The starting design is a nanobody modelled against a DUF4286 family protein from Chloroflexota. It sits with CDR3 reaching into a largely aromatic hollow, while CDR1, CDR2 and part of the framework cover a neighbouring helix and loop. The structures and binding effects described here may be plausible, but all are computed and none is measured.

Target sequence: MAKYYYFAFSDCNDLDREEEYNDWYANTHIPDMLETPGMIRATRWESADSEDKTVRKYLALYEFETDDLEDFNQKVAVVGKSTMDRGRFSDLPIFDPGNVPRIYKQIMPAKEADTDKQKEWLERM

Starting nanobody: QVQLQESGGGLVQAGGSLRLSCVASGRISDNYYTVWFRQAPGKERKFVAAINVEGTGYAESVKGRFTISRDNAKNTVHLQMNSLKPEDTAVYYCHSVNYWGDNSYWGKGTQVTVSS

Structure prediction before any mutation:
């Protein structure tokens, strides 16, 4: 069983509907994706670089695990039947072309910060 | 890169039928939805119907009247529209989007006008 991240970069195509877009993403799209067996969690992020208009403003980050990526993608398709039955699509997202790698496999366990060492640094500052 | 082209729109009397087609210029992977949206004058685009490799789905307002289907040999998705009503008047857009919602294509739209 391997752990993965999927990175989905996007913008909203209508600035007057940006709150609607973010609400749909957080309360409709992500919950629907999280129904997929093997999904662990998802979060949404806004770019901290507000002055660079060449980057996408938003990121959806999905964490999942599977023994077989092709099998996982098939499960996404099966769950997608429910998405289609409920009509839970938005016309607002602008996404990047599919030529950027978006799936990354975890190659090390999480390392936690050394908060004692951080305290030592702050005392020296 | 895939381009989508809609066809089959036109003027029809209420109660009539139209068949829309959406042709892709290249192969779309099995990891995509094909979705029809429509936009009435002065309104936002709204979901109509969708298809993927596992099945189909419909907006409540069109269930039992519209049927979405796929012709894999021609890279074409059809929307059969029966029992048309004046409230079905809109520009109909074909949209292809991957399951993650992070790569998508739009057609330019085809006009459907239903007169009473």
């Amino acid at each position: 069983m391997a752990k993965y991240y999927y990175f989905a970069f996007s913008d909203c195509n209508d600035l007057d509907r940006e709150e609607e877009y973010n609400d749909w993403y957080a309360n409709t799209h992500i919950p629907d994706m999280l129904e997929t067996p093997g999904m662990i969690r998802a979060t949404r992020w806004e770019s901290a670089d507000s002055e660079d208009k060449t980057v996408r403003k938003y990121l959806a980050l999905y964490e999942f695990e599977t023994d077989d990526l092709e099998d996982f993608n098939q499960k996404v398709a099966v769950v997608g039947k429910s998405t289609m039955d409920r009509g839970r699509f938005s016309d607002l997202p602008i996404f990047d072309p599919g030529n950027v790698p978006r799936i990354y496999k975890q190659i090390m366990p999480a390392k936690e910060a050394d908060t004692d060492k951080q305290k030592e640094w702050l005392e020296r500052m | 890169q895939v381009q989508l082209q809609e066809s089959g729109g036109g003027l029809v009397q209420a109660g009539g039928s139209l068949r829309l087609s959406c042709v892709a210029s290249g192969r779309i992977s099995d990891n995509y939805y094909t979705v029809w949206f429509r936009q009435a004058p002065g309104k936002e685009r709204k979901f109509v119907a969708a298809i993927n490799v596992e099945g189909t789905g419909y907006a409540e307002s069109v269930k039992g009247r519209f049927t979405i289907s796929r012709d894999n040999a021609k890279n074409t998705v059809h929307l059969q529209m029966n029992s048309l009503k004046p409230e079905d008047t809109a520009v109909y857009y074909c949209h292809s989007v991957n399951y993650w919602g992070d790569n998508s294509y739009w057609g330019k739209g085809t006009q459907v006008t239903v007169s009473s």

Numbering runs sequentially along each chain, with no antibody scheme. The binder's W100 lies among the target's Y6, M33, M39, Y62, F64 and F72. Nearby, the binder's Y33, V35, F37, F47 and A50 surround the target's F89, and CDR2 rests along the helix bearing the target's A77 and M84. Every mutation is in the binder, and each mutant is compared with the running best, initially this design.

Q: Is the D102->W mutant predicted to be a stronger or weaker binder than the running best?

A: Weaker. The CDR3 aspartate hydrogen-bonds to the target's Y6, touches A8 and F95, and forms a salt bridge with the target's R102. Tryptophan keeps only R102, through packing and a backbone hydrogen bond. The binder's W100 also shifts, trading the target's Y62 for N73 and V76. A large ring seems a poor substitute for a small, well-paired charge, and D102 stays.

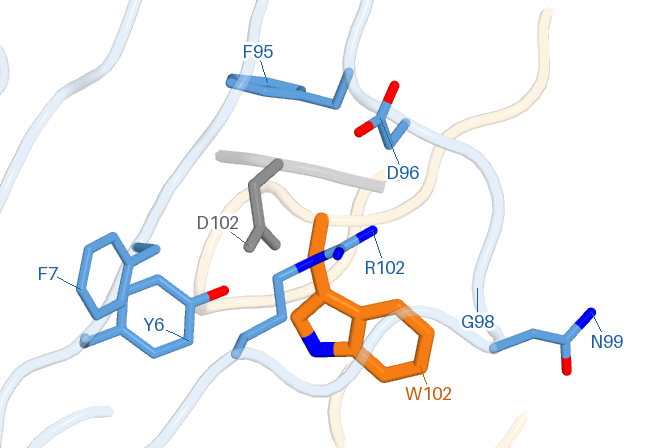
D102->W, with the old side chain in gray, the new one in orange and target residues, including Y6, F95 and R102, in blue. These views use one predicted model apiece and draw its polar contacts as dashes; some don't hold up in repeat predictions, and the text doesn't count them.

Q: In the computational model, does Y33->L tighten or loosen the complex?

A: It loosens it. This CDR1 tyrosine spans the target's G80, M84 and F89, whereas leucine reaches only F89. Leucine is hydrophobic too, but apparently lacks the length and flat face to bridge helix and loop. The tyrosine is kept.

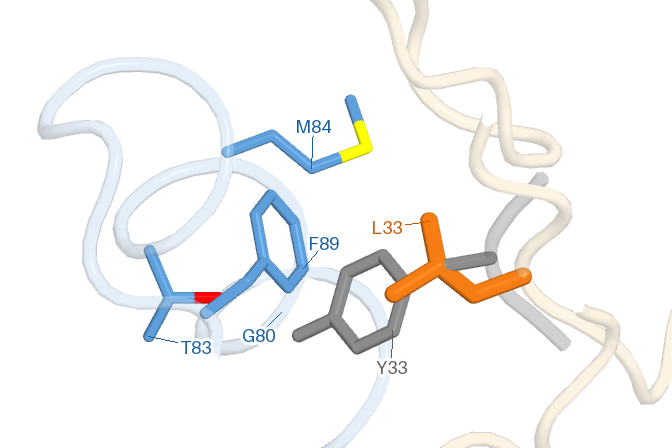
Y33->L beside the target's G80, T83, M84 and F89.

Q: Would Y99->D be expected to help or hurt the interaction?

A: Hurt. In CDR3, Y99 lies against the target's V76 and A77, and aspartate holds on to A77 alone. The binder's W100 picks up V76, but a charge on this nonpolar stretch of helix probably costs more than that recovers. Y99 remains.

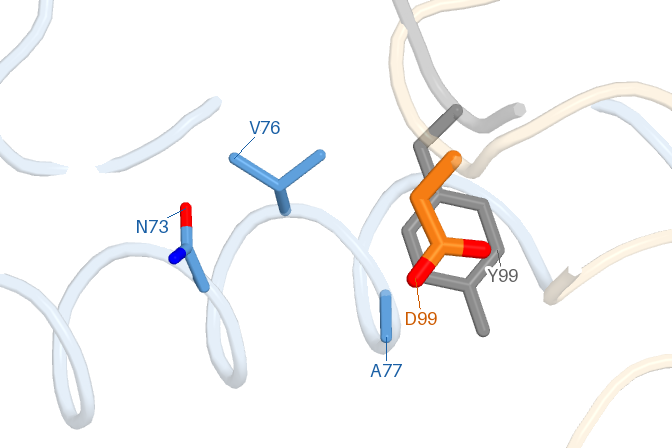
Y99->D near the target's N73, V76 and A77.

Q: Does E54->V make a stronger or weaker binder in the prediction?

A: Stronger. Both side chains at this CDR2 position touch the target's A77 and V78. The likely difference is chemical: glutamate brings an unpaired charge to two nonpolar residues, while valine matches them. A hydrogen bond also appears between the binder's N98 and the target's Y6. This mutant becomes the running best.

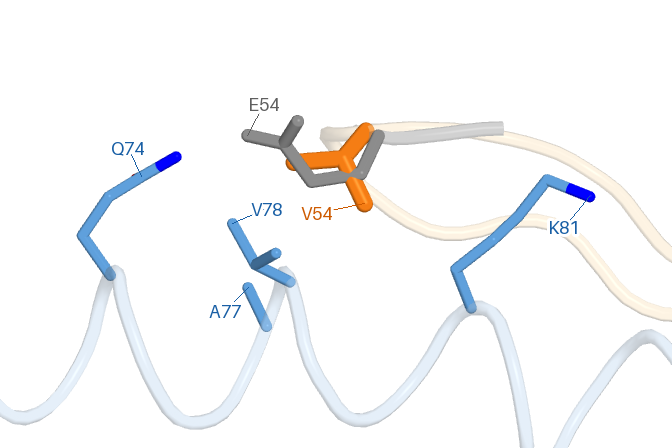
E54->V with the target's Q74, A77, V78 and K81.

Q: Does V35->I tighten or loosen the modelled complex?

A: Neither; it is about unchanged. At the edge of CDR1, isoleucine meets the target's F89 just as valine does, while the binder's F37 loses touch with that ring. The extra carbon may simply redistribute the packing, and valine stays.

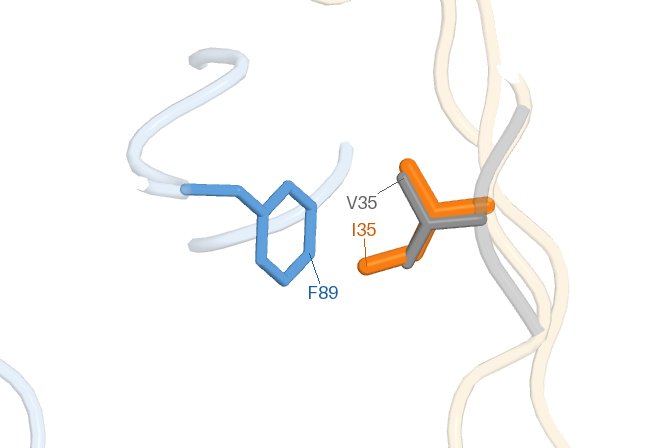
V35->I next to the target's F89.

Q: Is G57->Y predicted to help or hurt?

A: Hurt, and badly. This CDR2 glycine only grazes the target's M84 and D85. With tyrosine there, the nanobody cannot be placed reliably, so there are no new contacts to interpret. The position may have no room for a side chain, or may need glycine's backbone freedom. G57 is retained.

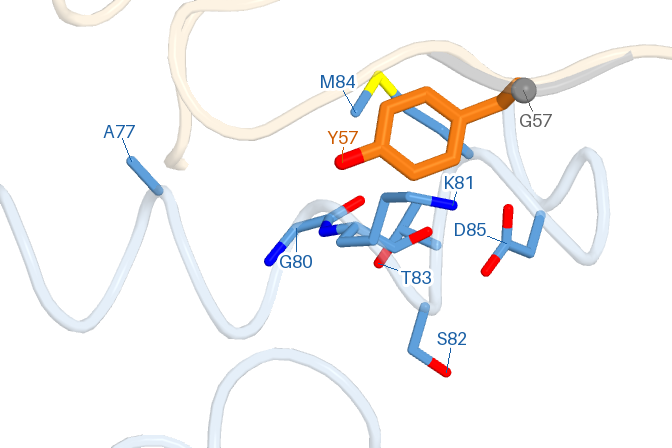
G57->Y laid onto the earlier design's pose, by the target's K81, M84 and D85.

Q: Is G101->M a stronger or weaker predicted binder than the running best?

A: Stronger. Glycine at this CDR3 position makes only glancing contact with the target's H29 and F95. Methionine reaches in to meet the target's W24, H29 and F89. Its flexible, sulfur-containing chain suits aromatic surroundings and plausibly fills space that glycine leaves empty. The mutation joins V54 in the running best.

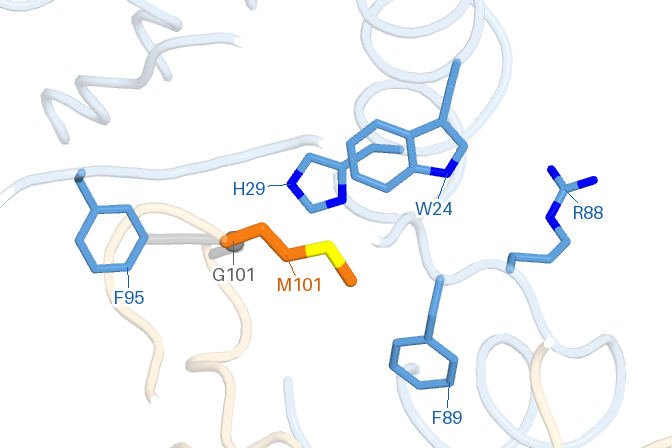
G101->M among the target's W24, H29, F89 and F95.

Q: With M101 in place, does V35->I tighten or loosen the computed complex?

A: Neither, to any clear degree. Isoleucine again touches the target's F89, and the binder's F37 again lets go of it. Other contacts shuffle: the binder's R45 gains a salt bridge to the target's D91, while the binder's W100 loses its backbone hydrogen bond to H29. The changes appear to cancel, so V35 stays.

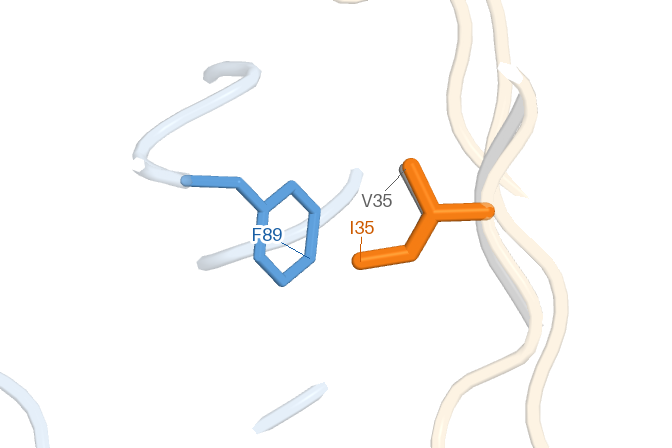
V35->I against the target's F89.

Q: Would G57->S help or hurt the predicted interaction?

A: Hurt, by a wide margin. Where glycine hardly engages, serine rests against the target's M84 and hydrogen-bonds to its backbone and to D85. Those gains do not explain the result, though the binder's Y33 does lose the target's G80 and T83. Since a small and a large replacement both fare poorly, the position probably needs glycine's shape or flexibility, and glycine is kept.

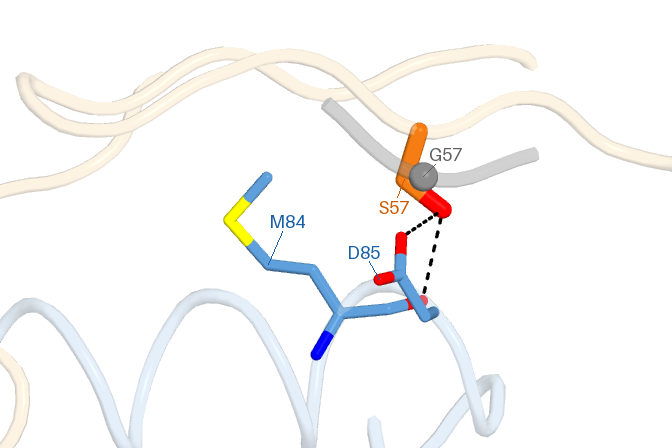
G57->S beside the target's M84 and D85.

Q: Does the model make N52->Y a stronger or weaker binder?

A: Much weaker. This CDR2 asparagine hydrogen-bonds to the backbone of the target's A77 and lies against M84. The tyrosine mutant has no dependable binding arrangement. A bulky ring may be unable to fit where the short amide sits against the helix, and N52 remains.

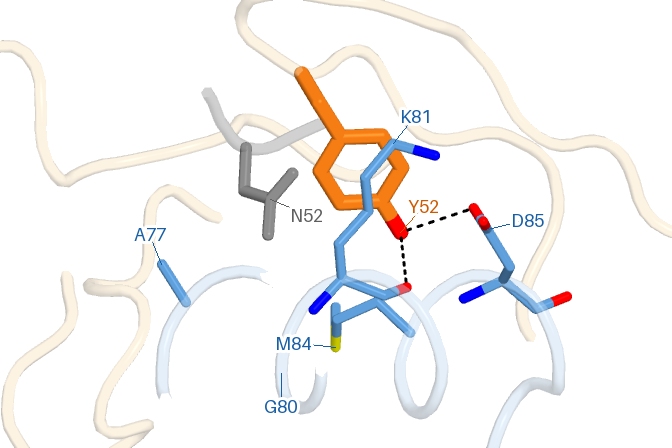
N52->Y near the target's A77, G80, K81 and M84.

Q: In the model, does S104->G tighten or loosen the complex?

A: It tightens it. The CDR3 serine presses against the target's F95, which glycine scarcely reaches. In its place, the binder's H95 and V97 both come into contact with that phenylalanine. Removing the side chain seems to let the ring settle against better partners. G104 joins V54 and M101 in the running best.

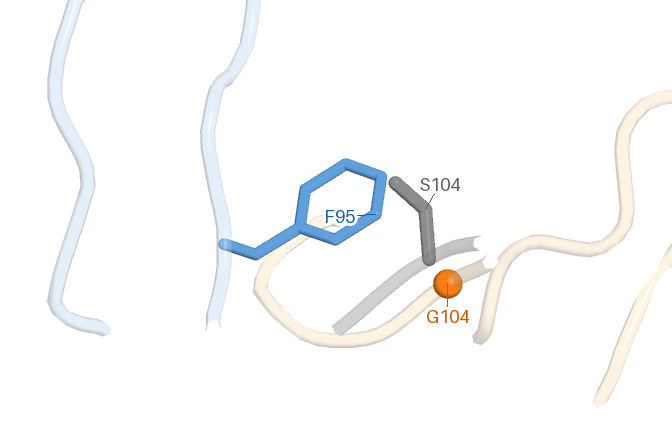
S104->G next to the target's F95.

Q: Is Y105->N expected to help or hurt?

A: Neither, really. At this end of CDR3, tyrosine and asparagine alike only skim the target's F95, so side-chain identity probably matters little. The binder's F37 loses contact with the target's F89 without an evident penalty. Y105 is left in place.

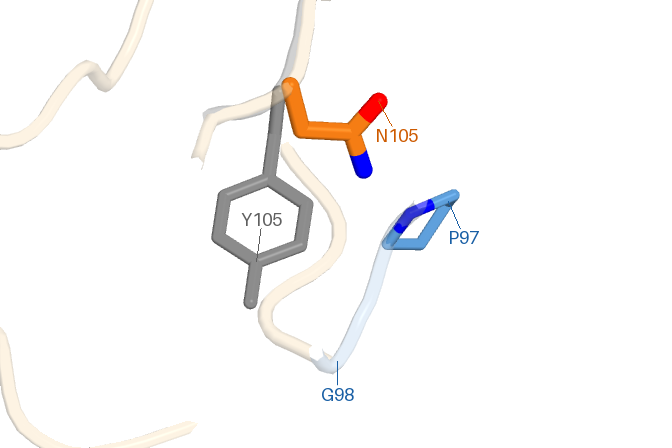
Y105->N with the target's P97 and G98.

Q: Is V97->I predicted to bind more strongly or more weakly than the running best?

A: Neither; it is about on par. Valine and isoleucine at this CDR3 position both touch the target's F95, and nothing else changes. Either branched hydrophobic side chain appears sufficient, and valine is kept.

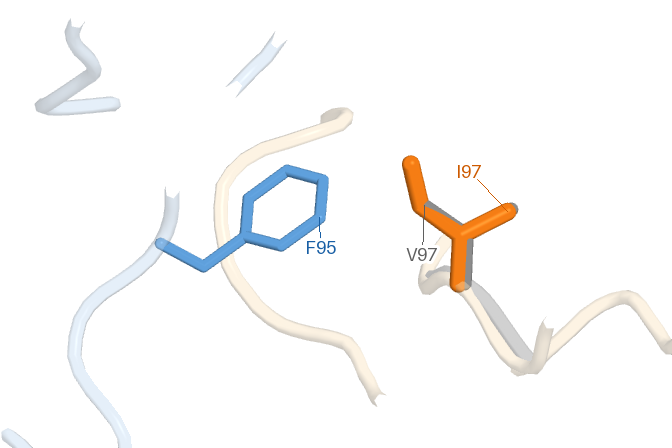
V97->I against the target's F95.

Q: Does Y33->D tighten or loosen the predicted complex?

A: It loosens it greatly. In the running best, this tyrosine covers the target's G80, T83, M84 and F89, and aspartate retains only F89. The binder's F37 and H95 also lose the target's F89 and F95, respectively. Like leucine, aspartate falls short of the helix, and it adds a charge to a mostly nonpolar patch, which may explain the larger setback. Y33 stays.

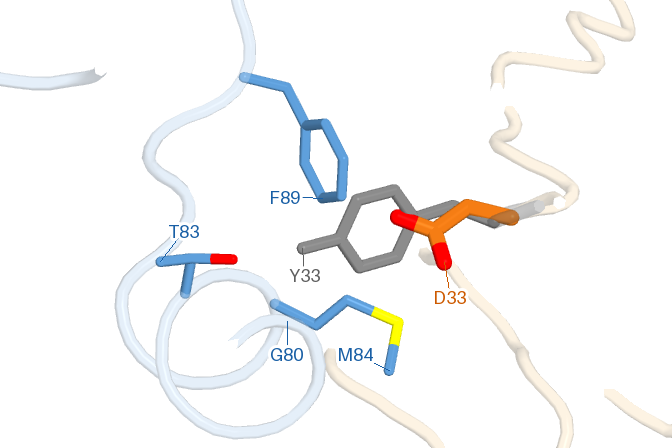
Y33->D beside the target's G80, T83, M84 and F89.

Q: By the model's reckoning, would G104->Y help or hurt?

A: Hurt, considerably. Unlike the nearly detached glycine, tyrosine lies along the target's P93, I94 and F95 and hydrogen-bonds to the P93 backbone. But the binder's H95 and V97 both lose the target's F95. The new ring probably wedges apart a better fit, so glycine remains.

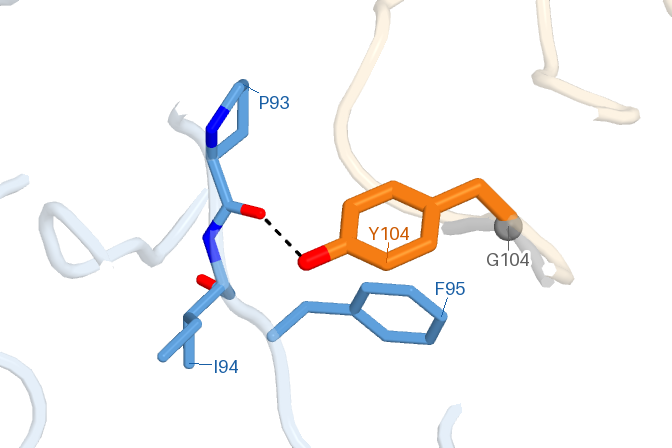
G104->Y along the target's P93, I94 and F95.

Q: Is N52->R a stronger or weaker binder in the calculation?

A: Far weaker. Arginine replaces the amide that bonds to the target's A77 backbone and touches M84, and no trustworthy placement emerges. Together with the tyrosine result, this suggests a tight space that suits a short polar side chain. N52 is kept.

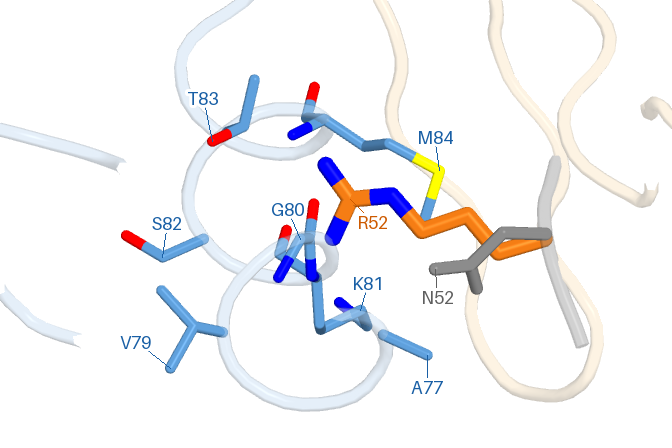
N52->R laid onto the earlier design's pose, by the target's A77, G80, K81 and M84.

Q: Does G104->N tighten or loosen the complex as modelled?

A: It loosens it a great deal. Asparagine contacts the target's F95 more fully than glycine and hydrogen-bonds to the P93 backbone, yet the binder's H95 and V97 again lose the phenylalanine. Serine, tyrosine and asparagine all trail glycine, which suggests that any side chain here gets in the way. G104 stays.

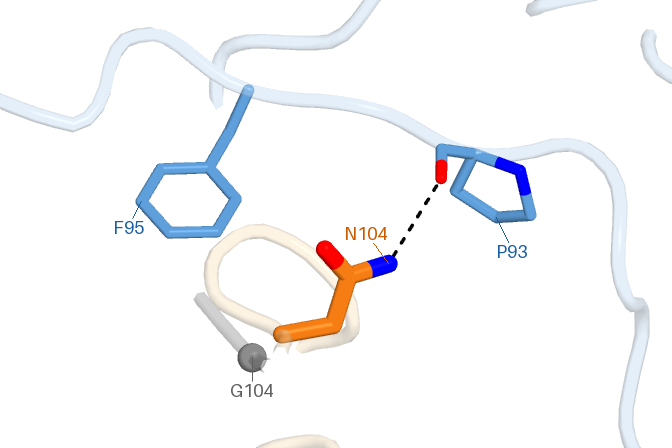
G104->N near the target's P93 and F95.

The best design overall is E54->V + G101->M + S104->G. It is predicted to bind far better than the start, and its interface is modelled with confidence.

Final nanobody: QVQLQESGGGLVQAGGSLRLSCVASGRISDNYYTVWFRQAPGKERKFVAAINVVGTGYAESVKGRFTISRDNAKNTVHLQMNSLKPEDTAVYYCHSVNYWMDNGYWGKGTQVTVSS

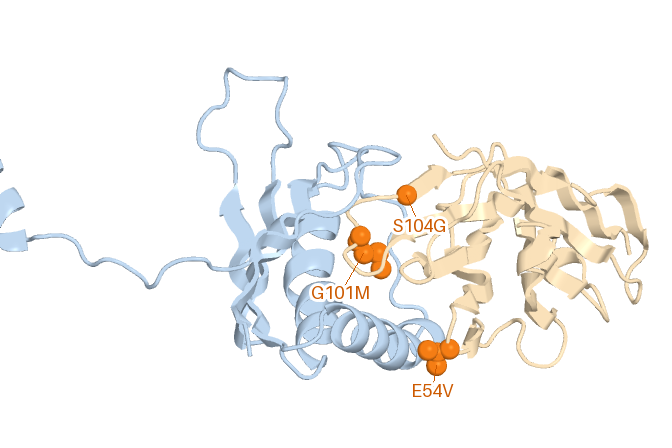
The whole final complex, with the target in pale blue, the binder in pale orange and the side chains that differ from the start as orange spheres.

So what does this target want? The predictions favor hydrophobic side chains in its aromatic hollow. The binder's W100 is the apparent anchor, though it is never varied, and M101 beside it reaches the target's W24, H29 and F89. At the rim, they favor the binder's D102, paired with the target's Y6 and R102. Along the helix, they favor broad rings at binder positions 33 and 99, a small hydrophobic residue at 54 and a short hydrogen-bonding amide at 52.

The target's F89 and F95 each sit against a cluster of binder residues, where valine or isoleucine serves about equally at binder positions 35 and 97, and 105 appears tolerant. The predictions disfavor acidic residues at binder positions 33, 54 and 99, and bulk at 52 or 102. They also favor glycine at 57 and 104, where even side chains that add hydrogen bonds leave the modelled complex much worse off.